User: The target, a bacterial cupin type-2 domain-containing protein, presents aromatic side chains among charged ones. How can a nanobody cover the rings while accommodating the charges?

Target: MDPKHGNLFADVPVGAPDEIFQPLLERKGLKIERIISNGQASPPGFWYDSPQDEWVMVVSGSAGIECEGDTAPRVMRPGDWLHVPAHCRHRVAWTDGGEPTVWLAVHCDAA

Starting nanobody: QVQLVESGGGLVQAGGSLRLSCAASGSTSSIEIEGWYRQAPGKQRELVAAIRKGWIPAYADSVKGRFTLSRDNAKNTVYLQMNSLKPEDTAVYYCNVRGVESYWGQGTQVTVSS

Modelled complex:
């Protein structure tokens, strides 16, 4: 296996109409990806539900993530991370409207 | 690099059923999210149902319990089973896939008469 490298801030599209999901590493039970948002948010009533645990960090930009049961979105700024347990329903309430939001997400099998 | 072919639309009476199909070809390994949107005349396009690879499907509140999203991995095809159709479901339905890039089908008309 040849080593691979990159930079999370390289080739970040500004103003893309849809979120971009770019795999960085994928193997059985593990996925690491860069996600780029340009103001996109989950439509009303839409909740994500994953069988894997997710660890997600905002690297630049900003976002609000709502987990089922929260009274308000959790504000995430650069460096903030969140562990979303498997089957914890969640949604992106908002992403920064003035600049791209770059996320780093790690998905792994639940215990 | 991904081509989408939608089918299954048409005219149906209220209370009826239709099954939409979206067959994907090309560089399909880059697909992460698959779903259906719809756009009625004079309205904004809205998300109807979506699934991220390996996750539980999500639905708009207006279609929960009536529409079911499913996938045939062997055919690289996503289906939207639409039951108990109502006149307000009348729209052009668009298949969408996204991942590194986003692709749209050409749309299929669904018309529900009272």
């Amino acid at each position: 296996m040849d080593p691979k490298h990159g930079n999370l801030f390289a080739d970040v599209p500004v103003g893309a109409p849809d979120e971009i999901f770019q795999p960085l590493l994928e193997r059985k039970g593990l996925k690491i990806e860069r996600i780029i948002s340009n103001g996109q948010a989950s439509p009303p009533g839409f909740w994500y539900d994953s069988p894997q645990d997710e660890w997600v960090m905002v690297v630049s930009g900003s976002a609000g993530i709502e987990c089922e049961g929260d009274t308000a979105p959790r504000v995430m700024r650069p460096g903030d991370w969140l562990h979303v347990p498997a089957h914890c329903r969640h949604r992106v309430a908002w992403t920064d409207g003035g600049e791209p939001t770059v996320w780093l997400a790690v998905h792994c099998d639940a215990a | 690099q991904v081509q989408l072919v939608e089918s299954g639309g048409g005219l149906v009476q209220a209370g009826g059923s239709l099954r939409l199909s979206c067959a994907a070809s090309g560089s399909t390994s880059s697909i992460e999210i698959e779903g259906w949107y719809r756009q009625a005349p004079g309205k904004q396009r809205e998300l109807v149902a979506a699934i991220r690879k390996g996750w539980i499907p999500a639905y708009a509140d207006s279609v929960k319990g009536r529409f079911t999203l499913s996938r045939d991995n062997a055919k690289n095809t996503v289906y939207l089973q639409m039951n108990s159709l109502k006149p307000e479901d009348t729209a052009v339905y668009y298949c969408n896939v996204r991942g590194v890039e986003s692709y749209w089908g050409q749309g299929t008309q669904v018309t529900v008469s009272s």

Advisor: It must balance close nonpolar fit against the cost of taking water away from polar groups. All structures and binding outcomes here are predictions from modeled complexes, not measurements. Numbering is sequential along each chain, not an antibody scheme. Each variant is compared with the parent sequence, the best design so far.

User: Binder Y59, in CDR2, grazes target G45 and F46. Characterise the outcome of Y59S.

Advisor: Predicted binding is essentially unchanged, so the parent stays. Serine grazes the same residues, suggesting the ring contributes little.

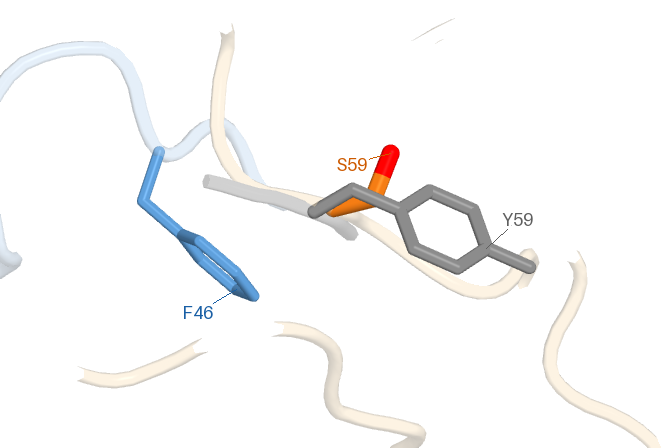
Y59S near target F46, with the old side chain gray, the new one orange and target residues blue. Each close-up shows one of several predicted models, with close polar atoms joined by dashes; the description keeps to bonds found in a majority of the models.

User: Binder G99, in CDR3, shares a backbone hydrogen bond with target F21. How does G99A affect affinity?

Advisor: Predicted affinity falls, and the parent stays. Alanine only brushes target I20 and F21, the hydrogen bond disappears, and binder E32 leaves F21. The methyl group probably hinders close backbone pairing.

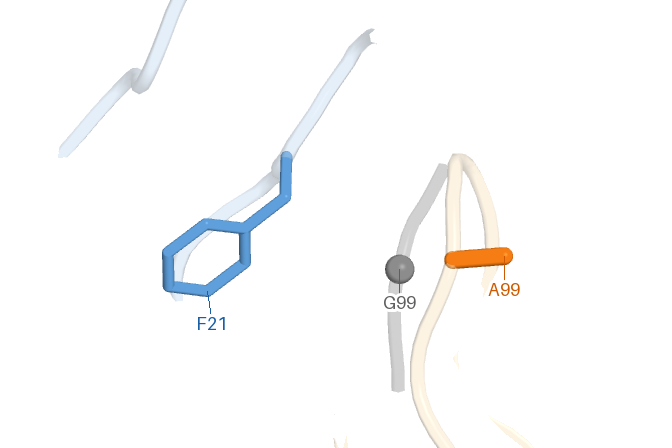
G99A beside target F21.

User: Binder K53, in CDR2, forms a salt bridge with target E26 near target K31. Would K53E bind more strongly or more weakly?

Advisor: Neither, by prediction, so the parent remains. Glutamate makes no lasting contact. The bridge seems dispensable, perhaps because repulsion from K31 offsets it.

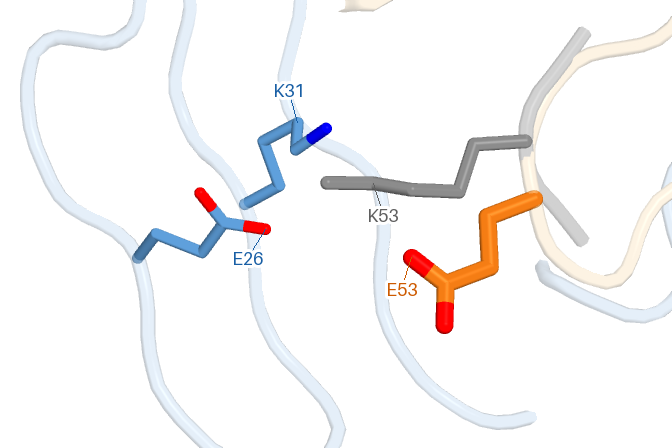
K53E with target E26 and K31.

User: Binder G54, in CDR2, lightly touches target P51. What is the outcome of G54R?

Advisor: Predicted binding is severely impaired, and the variant is dropped. It has no reliable modeled placement. The loop may need glycine's small size or backbone freedom.

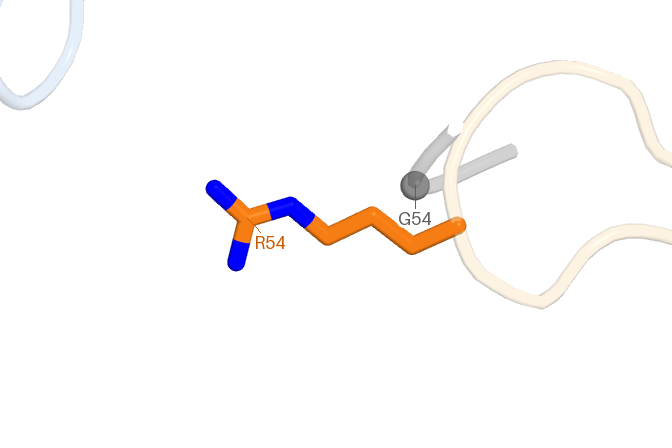
G54R laid onto the parent's pose, with no target residue close enough to draw.

User: Back at binder Y59, beside target G45 and F46, how does Y59N change affinity?

Advisor: Predicted affinity holds steady, and the parent is retained. Asparagine skims the same residues, again suggesting that the ring is optional.

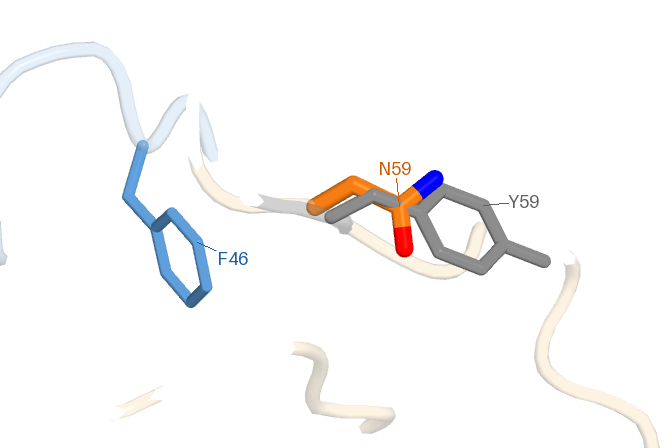
Y59N near target F46.

User: Binder K53 pairs with target E26, while S102, in CDR3, hydrogen-bonds to target D18. Is K53Y with S102H stronger or weaker?

Advisor: Much weaker in the prediction, so neither is kept. The complex cannot be modeled with confidence. Either ring could crowd the interface, and their effects cannot be separated.

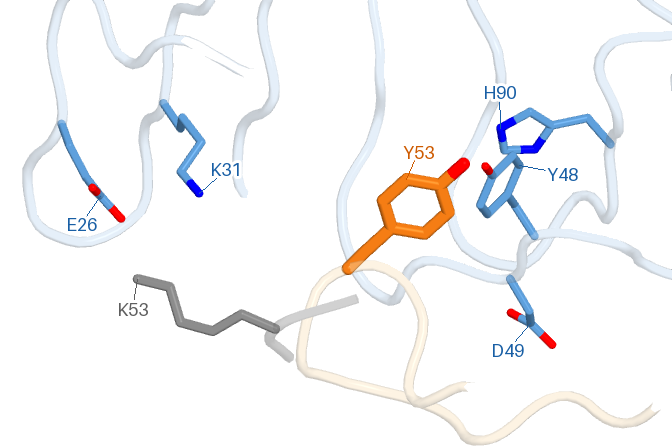
K53Y laid onto the parent's pose, with target E26, K31, Y48, D49 and H90.

User: In CDR2, binder I56 lies against target D49, sharing a backbone hydrogen bond, and A58 rests on target F46. Characterise I56L with A58G.

Advisor: Predicted binding improves, and this becomes the parent. Leucine keeps the D49 contacts, while glycine only skims target F46 and W47. Binder A50 replaces A60 against F46, but that also happens with Y59S, without benefit. The contacts leave the gain unexplained, and neither replacement can take sole credit.

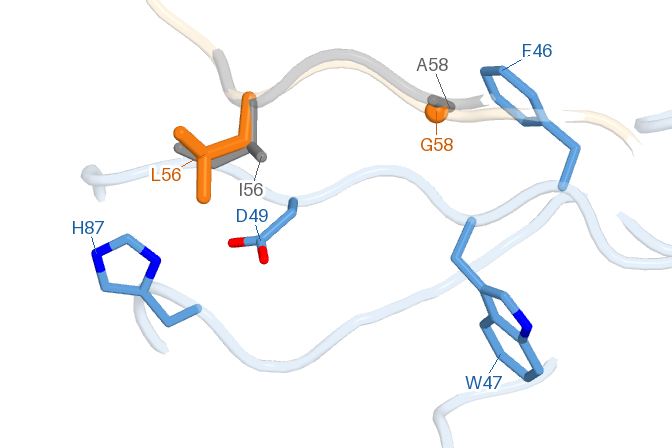
I56L and A58G with target F46, W47, D49 and H87.

User: Binder W55, in CDR2, spreads across target Y48, D49, S50, P51 and H107, and L56 adjoins D49. What do W55S and L56R together do to affinity?

Advisor: Predicted affinity falls sharply, so the parent stands. Serine scarcely reaches D49, S50 and P51, while arginine keeps the backbone bond and adds a salt bridge to D49. Losing tryptophan's broad surface is the likely cost, though no variant isolates it.

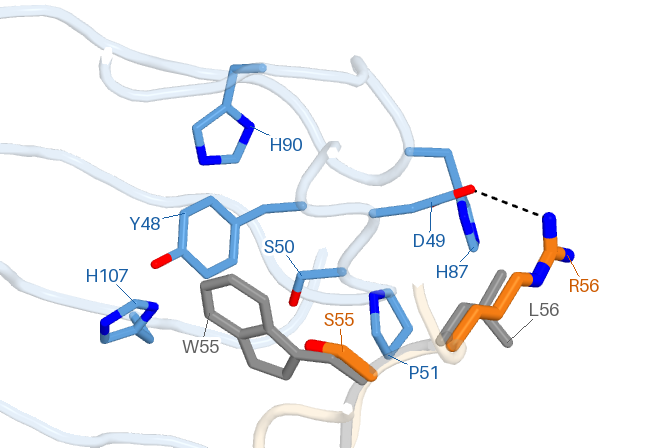
W55S and L56R with target Y48, D49, S50, P51, H87, H90 and H107.

User: Would G54S, at the binder glycine bordering target P51, be stronger or weaker?

Advisor: Weaker, as modeled, and it is set aside. Serine still just touches P51, so contacts offer no explanation. That even a small side chain hurts suggests a backbone shape favoring glycine.

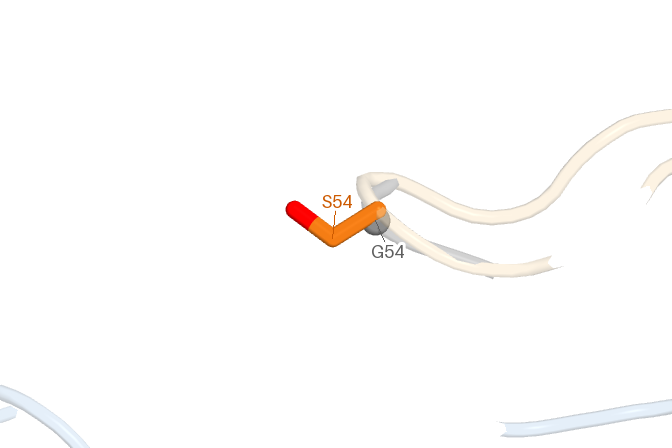
G54S, with no target residue close enough to draw.

User: Binder R98, in CDR3, leans on target D18 and forms a salt bridge with it. What is the outcome of R98K?

Advisor: Predicted binding improves, and K98 joins the parent. Lysine preserves both interactions. Its slimmer tip may fit better, but the contacts do not show why.

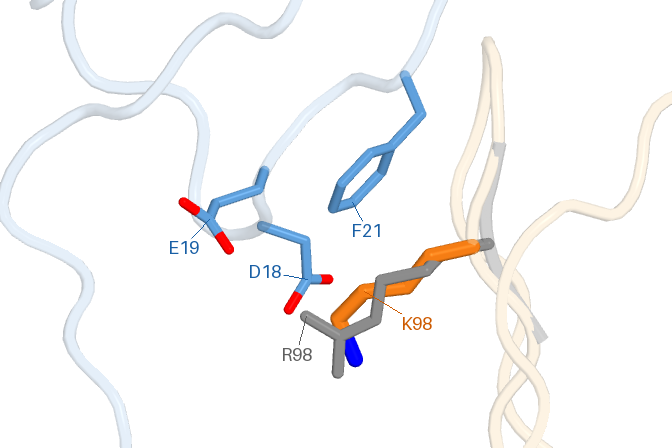
R98K with target D18, E19 and F21.

User: Binder L56 meets target D49 through both packing and a backbone bond. Describe the affinity change with L56G.

Advisor: Predicted affinity falls, so leucine stays. The hydrogen bond survives but the packing vanishes, suggesting that the side chain adds support or steadies the loop.

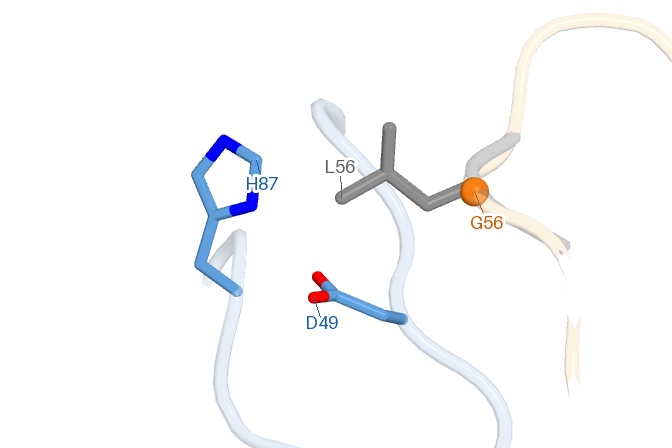
L56G with target D49 and H87.

User: Binder Y59 still grazes target G45 and F46. Is Y59R stronger or weaker?

Advisor: It is predicted to be weaker and is not kept. Arginine sits near target R89, and binder K64 loses a hydrogen bond to the target G45 backbone. Since neutral replacements are tolerated, charge repulsion is a plausible cause.

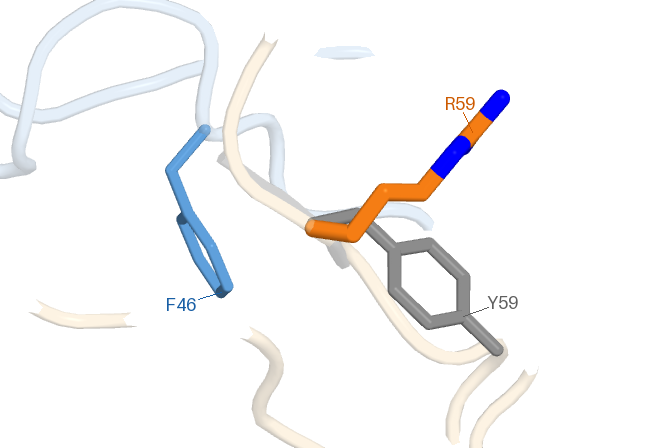
Y59R near target F46.

User: Binder I33, in CDR1, rests against target F21. Characterise I33F.

Advisor: Predicted binding improves, and F33 enters the parent. Phenylalanine keeps the F21 contact, while binder E32, R52 and V100 gain packing against target P23, Y48 and Q22, respectively. The larger ring probably fills space beside F21 and helps seat the surrounding loops.

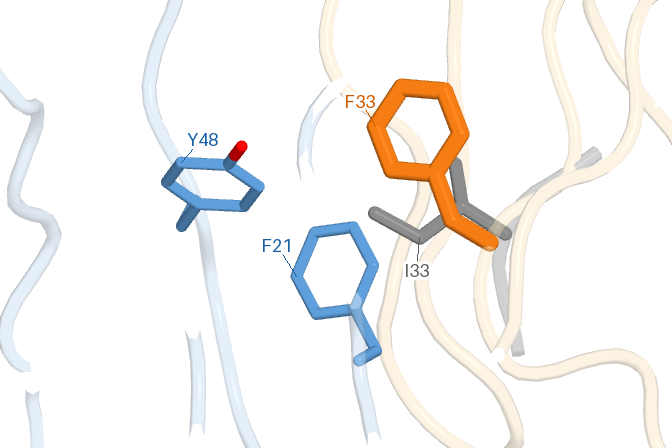
I33F with target F21 and Y48.

User: Binder R52, in CDR2, touches target F21 and Y48 and forms a salt bridge with target E33. Binder G58 skims target F46 and W47. How does R52S with G58E affect affinity?

Advisor: Predicted affinity drops steeply, and the parent is unchanged. No dependable binding arrangement emerges. Serine lacks arginine's reach and charge, while glutamate brings charge toward aromatic rings; either could be responsible.

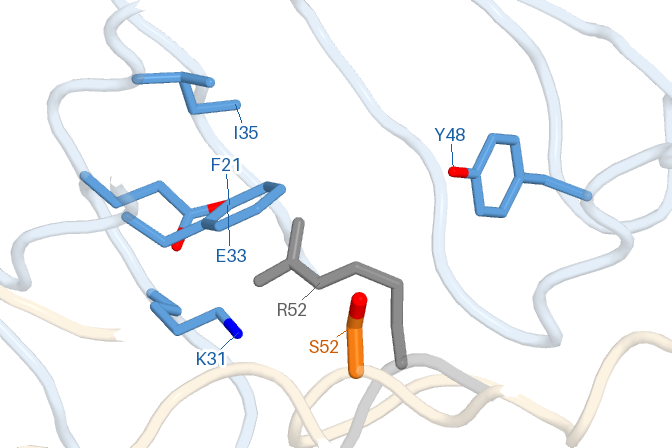
R52S with target F21, K31, E33, I35 and Y48.

User: Binder F33 contacts target F21, and G54 borders target P51. Is F33A with G54L stronger or weaker?

Advisor: Far weaker by prediction, so both are discarded. Neither new residue holds a contact, and binder W55 loses P51. The earlier variants suggest that both removing the ring and replacing the glycine could contribute.

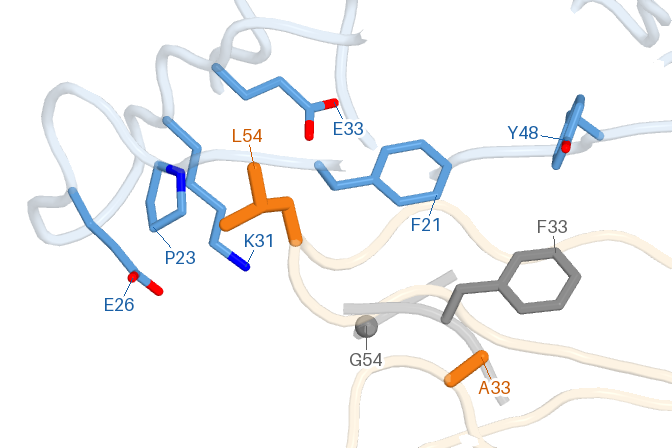
F33A and G54L with target F21, P23, E26, K31, E33 and Y48.

User: Binder A50, in CDR2, sits against target F46. What is the outcome of A50I?

Advisor: Predicted binding is severely impaired, so alanine stays. Isoleucine still meets F46 and binder F33 gains target Y48, but binder E32 loses target F21 and P23, and binder R52 loses F21. The branched side chain probably pushes its neighbors out of position.

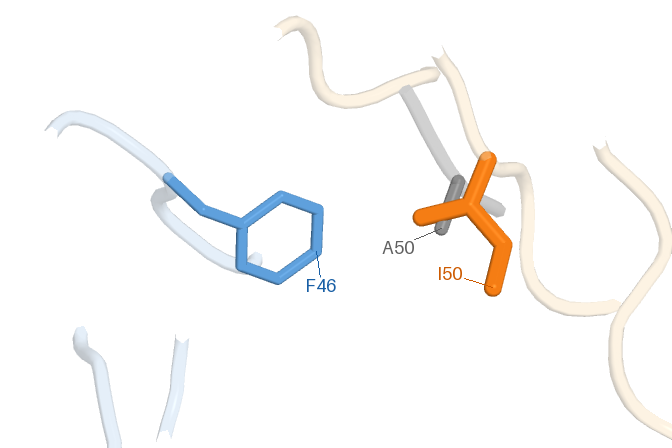
A50I beside target F46.

User: Which design is best overall?

Advisor: The parent carrying I33F, I56L, A58G and R98K. Its modeled interface is confident, and its predicted binding is far better than the starting nanobody's.

Final nanobody: QVQLVESGGGLVQAGGSLRLSCAASGSTSSIEFEGWYRQAPGKQRELVAAIRKGWLPGYADSVKGRFTLSRDNAKNTVYLQMNSLKPEDTAVYYCNVKGVESYWGQGTQVTVSS

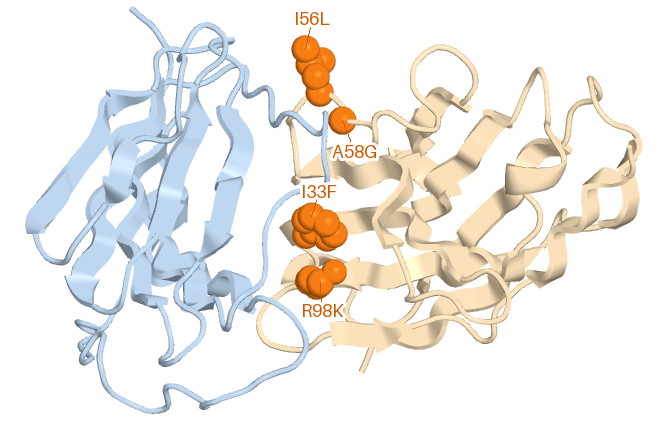
The final complex, with the target pale blue, the binder pale orange and side chains that differ from the start as orange spheres.

User: What does this target want from a binder?

Advisor: The predictions favor close packing around target F21, with an aromatic ring at binder position 33 and glycine at 99 for backbone pairing. At 98 they prefer lysine to arginine beside target D18. Against target F46, they favor a small residue at 50.

The modeled interface also rests on binder R52, which reaches target F21, Y48 and E33, and on binder W55, which covers target Y48 through P51 and H107, although neither is replaced alone. Position 56 suits an aliphatic side chain against target D49, with leucine favored in combination with glycine at 58.

Binder position 53 tolerates charge reversal, and 59 accepts neutral polar residues. The predictions argue against replacing G54 or G99, adding bulk at 50, stripping the side chain from 56, or placing a positive charge at 59 near target R89.